Biochemist: The target is large ribosomal subunit protein uL14c: MIQPQSFLNVADNTGARKLMCIRVLNSSRKQTASLGDIILGVVKEAIPNMSVKKSEIVRAVIIRTSKSTRRAKHGGMSIRFDENAAVLINKEGLPRGTRIFGPVARELRDKHFLKILSLASEVV

The starting antibody Fv, with VH and VL each numbered sequentially, is: VH: QVQLVQSGAEVKKPGASVKVSCKASGYNFTDGQMHWVRQAPGQGLEWMGRIIPYYGGTKYAPRLQDRVTMTRDTSTSTVYMELSSLRSEDTAVYYCARDSGDTFTFYWGQGTTVTVSS VL: DVVMTQSPLSLPVTLGQPASISCKSSQSVDDPYGKSYLHWFQQRPGQSPRRLIYKASNRASGVPDRFSGSGSGTDFTLKISRVEAEDVGVYYCMQDLFDPVTFGQGTRLEIK

Folding the sequences together gives this model.
Amino acid sequence: MIQPQSFLNVADNTGARKLMCIRVLNSSRKQTASLGDIILGVVKEAIPNMSVKKSEIVRAVIIRTSKSTRRAKHGGMSIRFDENAAVLINKEGLPRGTRIFGPVARELRDKHFLKILSLASEVV
Amino acid sequence: QVQLVQSGAEVKKPGASVKVSCKASGYNFTDGQMHWVRQAPGQGLEWMGRIIPYYGGTKYAPRLQDRVTMTRDTSTSTVYMELSSLRSEDTAVYYCARDSGDTFTFYWGQGTTVTVSS
Amino acid sequence: DVVMTQSPLSLPVTLGQPASISCKSSQSVDDPYGKSYLHWFQQRPGQSPRRLIYKASNRASGVPDRFSGSGSGTDFTLKISRVEAEDVGVYYCMQDLFDPVTFGQGTRLEIK
């Protein structure tokens, strides 16, 4: 699960590499974020001379988490990844990059991030 | 199978505009992105820009951004590239190229020759 | 923008001999997971470019096994083990990790 001060790898080609979560969006009562949730984050590492800058405040959607996520509609099966990863989005929920690295969790389809899925090479 | 079929050759005078079409088939047109690349005679490949057909978002090469417009029509699965204020140095073969989210599928159209002469 | 630099730009080769083309990028074209977004295209005279090698080392469908690609990071090589007459043309490397995509200048392969 992702909470303020959590670090995530950025899995797109915007130039951002590392993100620190500032706040979980989507609910005033929710203190943690999971697959398909939107966060507000600060860019902690970035490639120079790209559109996204270090220290920029960005919106991102979580595509992978290292903590297990229960999938109730699969008989209680769980999924987890070897990292926490996110993709930068604009206010309309569209990806800011044109490439998405690594697999994208199926939960994003249920949360209607179809444009992110169309750029992903694999959905698990 | 993936096919990209471009419109026919064009001859234009300086100062005119040209609009090249690229009709796609054999895949979900709204997946991925479409690039336009041109090649002047005897020269290398020059990226002009790309469009994301899902929502129409574009990015253009800075040298061309004042003169190039890319659009799409999802009902006909067609991408268009329009270049205005043509000059003789715009004489080239213009290619569309499909780039999917899947790294296996960068495909080129057959090319459209545009000749700019007085 | 990522600058792609090919060498040589002109490559005269004797039939049946090997050929090697270098492509260097101004910054790494590897994603964080070790995949190289570096591709090679062949353009025969009068034709559109065609896919040759994708992701540094994978041959596209229909490409003879005399073509091979290698490299990672910023340094990549295309090799042809035995040049045939049909291999005449211009070879381009391209990166598509970053937006915009960028091409090398091209290497013209000719038979001596």

Structural biologist: All the structures and binding effects we discuss are computed rather than measured.

Biochemist: Say we engineer VH D99R into the binder. Gain, loss, or no real change in binding?

Structural biologist: A predicted loss. In the parent, this CDR-H3 aspartate forms a salt bridge with target R99. The variant has no reliable pose, but replacing that pair with two positive charges is a plausible cause.

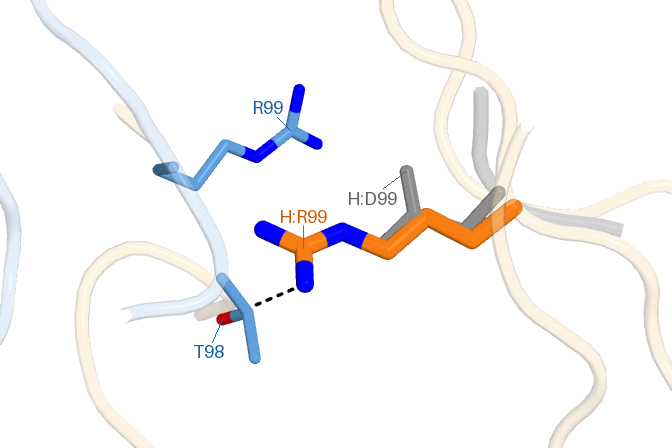
VH D99R near target T98 and R99, with the old side chain gray, the new one orange and target residues blue. Each close-up shows one of several predicted models, with close polar atoms joined by dashes; only those that persist from model to model count as bonds in the text.

Biochemist: Does VL Y37L strengthen or weaken the complex?

Structural biologist: It is predicted to weaken it greatly. The CDR-L1 tyrosine rests against target R99 and F101. Leucine's placement is uncertain, but it lacks the flat ring that suits both an arginine and an aromatic neighbour.

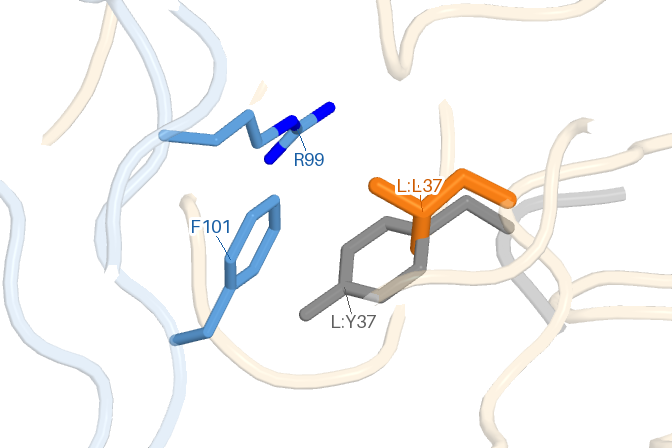
VL Y37L with target R99 and F101.

Biochemist: Is complex formation favoured or disfavoured by VH D99W?

Structural biologist: Strongly disfavoured in the prediction, with no dependable pose. Like arginine, tryptophan cannot supply aspartate's salt bridge to target R99, and its bulk may add a problem of fit.

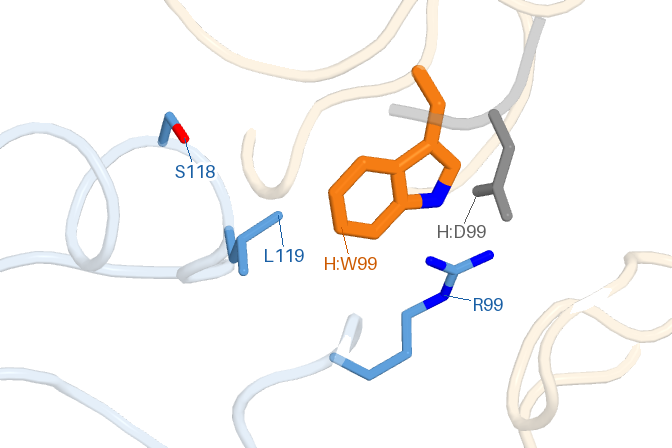
VH D99W with target R99, S118 and L119.

Biochemist: Is binding impaired by VH Y55L?

Structural biologist: No, predicted binding is about the same. The CDR-H2 tyrosine lies against target K115, whereas leucine meets target L94, and VH D31 picks up contact with target S118. These exchanges may balance out. The parent keeps its tyrosine.

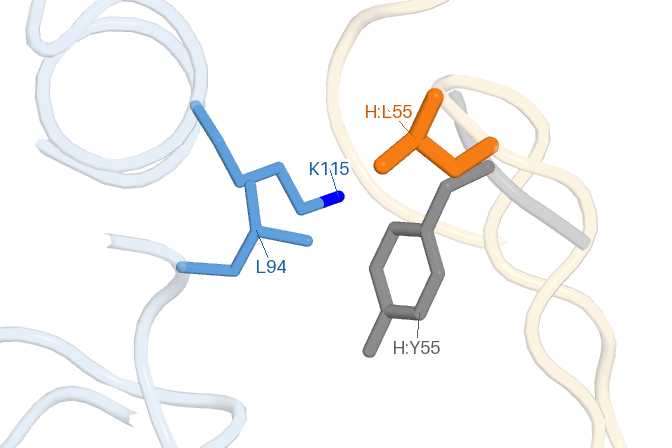
VH Y55L with target L94 and K115.

Biochemist: Is the VH I52V variant worth synthesizing if my goal is tighter binding?

Structural biologist: No, it is expected to bind worse. This CDR-H2 isoleucine has no consistent target contact and the variant's pose is uncertain, so contacts don't explain the result. The extra carbon might help support the loop.

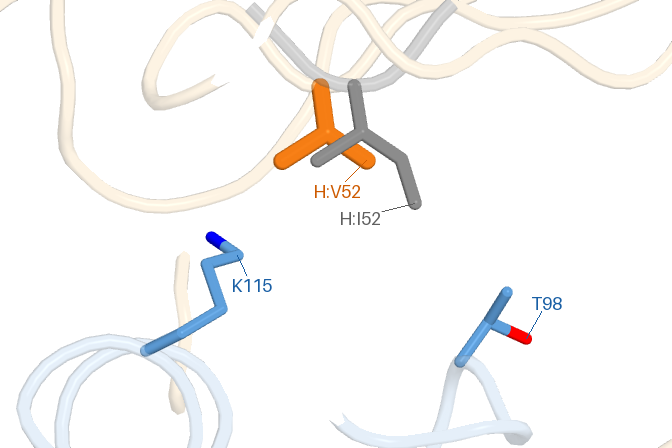
VH I52V with target T98 and K115.

Biochemist: Say we introduce VL D31K. Gain, loss, or no real change?

Structural biologist: A large computed loss. The CDR-L1 aspartate sits against target F101. Lysine is longer and oppositely charged, and without a trustworthy pose I can't say which difference matters.

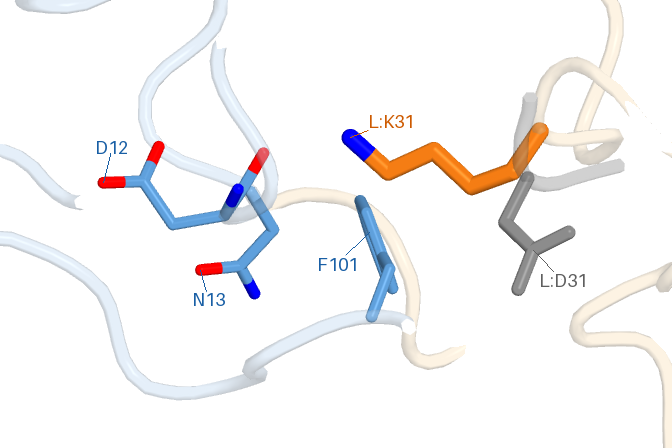
VL D31K, overlaid on the parent's pose, with target D12, N13 and F101.

Biochemist: Does VH Q33D strengthen or weaken the complex?

Structural biologist: It weakens the modelled complex. The CDR-H1 glutamine only grazes target T98 and R99, and the variant cannot be placed reliably. Those contacts explain little, though a nearby arginine is apparently not enough to make an acid useful.

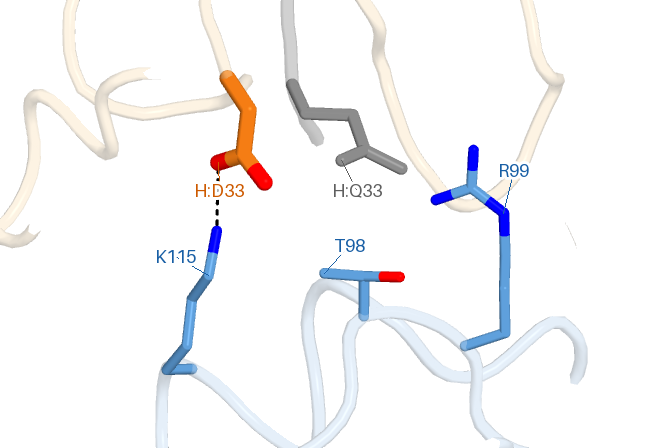
VH Q33D with target T98, R99 and K115.

Biochemist: Is complex formation favoured or disfavoured by VL L97F?

Structural biologist: Neither; the prediction is essentially unchanged, so leucine stays. Both residues at this CDR-L3 position touch target F101 and hydrogen-bond to target N13 through their backbone. That bond needs no particular side chain, and either hydrophobic group seems adequate for the packing.

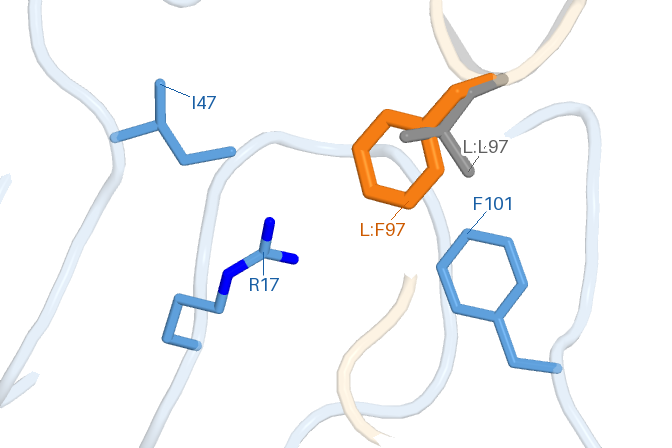
VL L97F with target R17, I47 and F101.

Biochemist: Is binding impaired by VL D31V?

Structural biologist: Yes, severely, according to the prediction, and no clear pose emerges. Aspartate's contact with target F101 doesn't explain why a hydrophobic replacement fares so poorly. Since lysine also loses, the short acid may help shape CDR-L1.

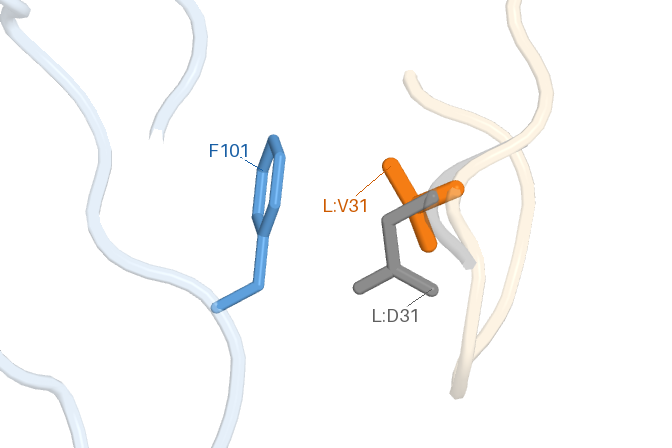
VL D31V, overlaid on the parent's pose, with target F101.

Biochemist: Is VL Y37M worth making for tighter binding?

Structural biologist: No, its predicted binding is far worse, and its pose is unresolved. Neither methionine nor leucine stands in for tyrosine against target R99 and F101, suggesting that hydrophobicity alone is insufficient here.

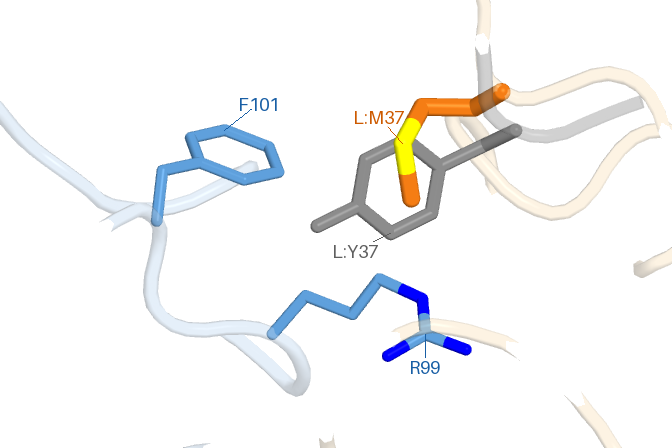
VL Y37M with target R99 and F101.

Biochemist: Suppose we put in VL D96E. Gain, loss, or no real change?

Structural biologist: A predicted loss. This CDR-L3 aspartate engages target R99 through packing, a salt bridge and a backbone hydrogen bond. The variant's geometry is uncertain, but glutamate keeps the charge, so its extra length may be hard to accommodate.

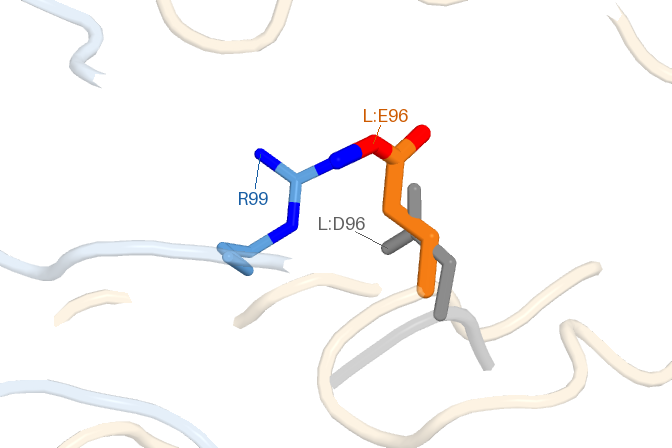
VL D96E with target R99.

Biochemist: Does VL Y33L strengthen or weaken the complex?

Structural biologist: It weakens it greatly in the model. The CDR-L1 tyrosine hydrogen-bonds to target R64 and E83 and lies against target E83 and F101. Leucine yields no convincing pose, plausibly because it offers neither the hydroxyl nor the ring.

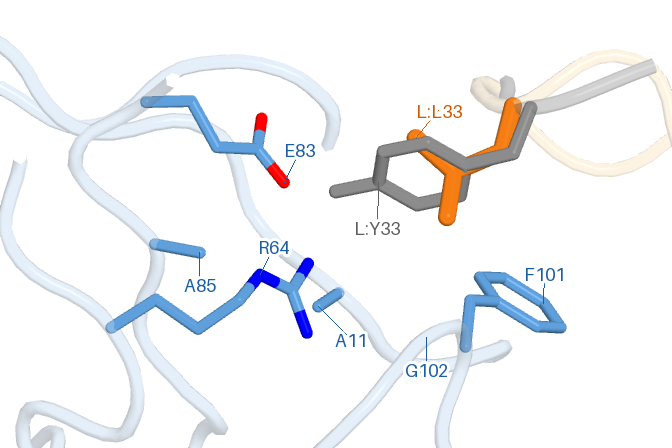
VL Y33L with target residues including R64, E83 and F101.

Biochemist: Is complex formation favoured or disfavoured by VH D102K?

Structural biologist: Strongly favoured in the prediction, and this variant becomes the parent. The CDR-H3 aspartate has no lasting target contact, while lysine reaches target L119 and A120. Elsewhere, VH Q33 gains contact with target T98 and VH Y54 with target L94, while VH Y55 loses target K115. Lysine's long hydrocarbon stem probably supplies packing that aspartate cannot. The charge change may help too, though no new salt bridge appears.

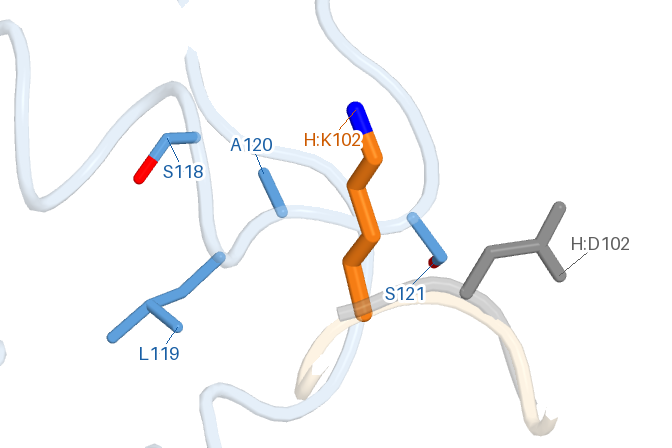
VH D102K with target S118, L119, A120 and S121.

Biochemist: Is binding impaired by adding VH G101H to that parent?

Structural biologist: Not at all; predicted binding is enhanced, and the substitution is carried forward. Glycine only brushes target T98, R99 and L119, whereas histidine settles against L119, perhaps filling spare space beside CDR-H3. VH Q33 trades its packing on target T98 for a hydrogen bond to that residue's backbone. VH R50 also meets target T98, but brings its positive charge close to target R99. Meanwhile, VH Y54 loses target L94 and VH K102 loses target L119, so the gain may reflect the whole rearrangement.

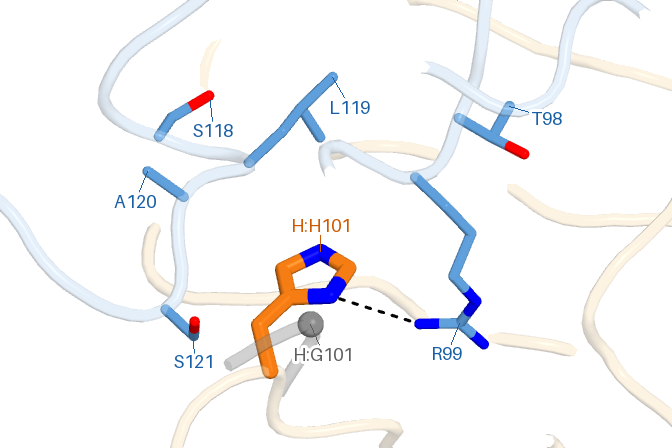
VH G101H, with the previous binder overlaid on the new pose, near target T98, R99 and S118 to S121.

Biochemist: Is VL D99G worth synthesizing for tighter binding?

Structural biologist: No, it is expected to bind far worse, so aspartate stays. In the current parent, this CDR-L3 residue hydrogen-bonds to target T98, while glycine makes no stable contact. VH R50 leaves target T98 and R99, and VH Y55 loses target P95. A new hydrogen bond from VH H101 to the backbone of target A120 apparently cannot compensate. Glycine may also loosen the loop.

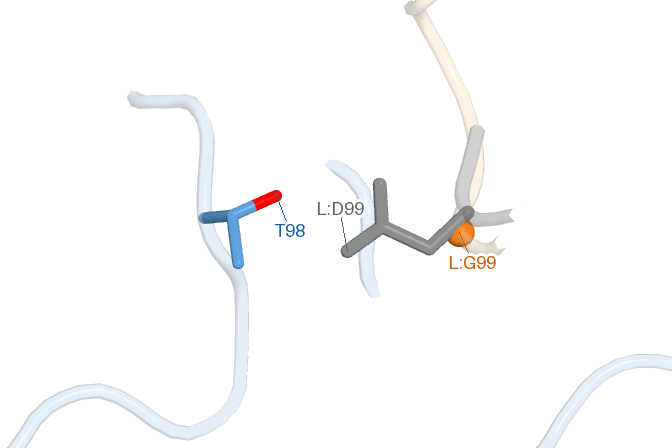
VL D99G with target T98.

Biochemist: Say we engineer in VL D96A. Gain, loss, or no real change?

Structural biologist: A computed gain, making this the parent. Alanine gives up the salt bridge and packing with target R99 but keeps the backbone hydrogen bond. VH G32 gains a backbone-to-backbone hydrogen bond with target S118, VH F104 meets target F101, and VL D99 packs against target T98. VH R50 withdraws from target T98 and the like-charged R99, and VH H101 loses target L119. Given glutamate's loss in an earlier parent, I infer that a small side chain lets the surrounding interface fit better.

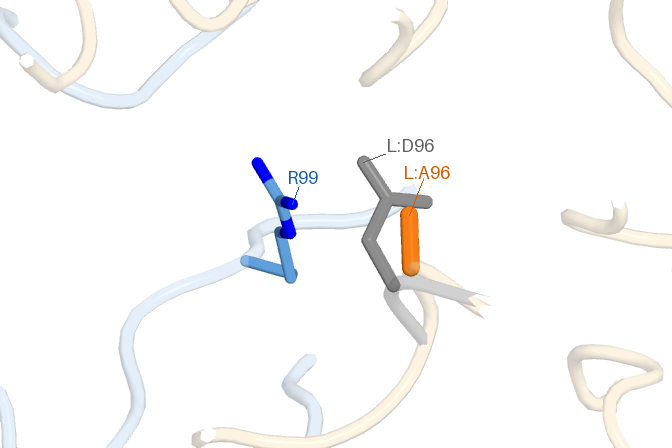
VL D96A with target R99.

Biochemist: Does VH Y55S strengthen or weaken the complex?

Structural biologist: It is predicted to weaken it, so tyrosine remains. In this parent, the ring spans target L94, P95 and K115, while serine retains only K115. As leucine is tolerated in the starting design, the position seems to need hydrophobic bulk more than aromaticity.

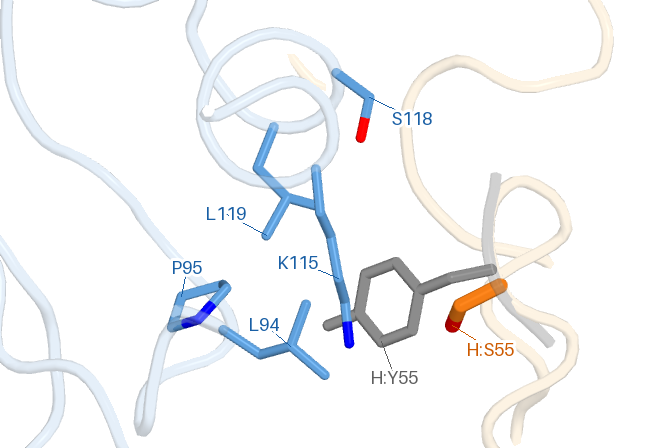
VH Y55S with target residues including L94, P95 and K115.

Biochemist: Which design comes out best overall?

Structural biologist: The one combining VH D102K, VH G101H and VL D96A, which is predicted to bind far better than the start and has a confidently modelled interface. Its sequence is: VH: QVQLVQSGAEVKKPGASVKVSCKASGYNFTDGQMHWVRQAPGQGLEWMGRIIPYYGGTKYAPRLQDRVTMTRDTSTSTVYMELSSLRSEDTAVYYCARDSHKTFTFYWGQGTTVTVSS VL: DVVMTQSPLSLPVTLGQPASISCKSSQSVDDPYGKSYLHWFQQRPGQSPRRLIYKASNRASGVPDRFSGSGSGTDFTLKISRVEAEDVGVYYCMQALFDPVTFGQGTRLEIK

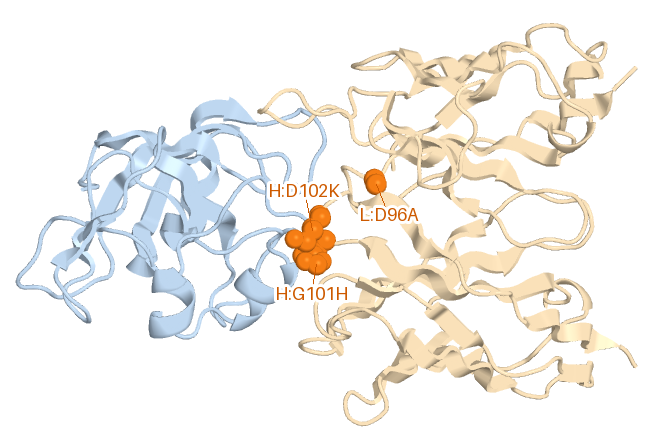
The whole final complex, with the target pale blue, the binder pale orange and side chains that differ from the start as orange spheres.

Biochemist: What does this target want from a binder?

Structural biologist: The predictions favour an interface centred on target T98, R99 and F101. Keep aspartate at VH 99 for the salt bridge to target R99, and keep VH Q33 and VL D99 beside target T98. Target F101 is surrounded by VH F104 and VL D31, P32, Y33 and L97. Of these, VL 31 prefers aspartate, VL 33 prefers a tyrosine that also bonds to target R64 and E83, and VL 97 accepts leucine or phenylalanine. VL F98 covers target I47 and M50, though no variant tests it.

Toward the target's C-terminus, the predictions favour histidine at VH 101 and lysine at VH 102, both touching target S121 in the final model. VH Y54 lies against target L114, K115 and S118, and its neighbour at VH 55 does best with a sizeable hydrophobic group. VL 96 is best kept small, even at the cost of a salt bridge.

Avoid lengthening VL 96, trimming VH I52, placing aspartate at VH 33 or serine at VH 55, and giving up the aspartates at VH 99, VL 31 or VL 99. Aliphatic replacements for VL Y33 and Y37 are also disfavoured, although the evidence for both comes from the starting design and VL Y37 is not among the final contacts.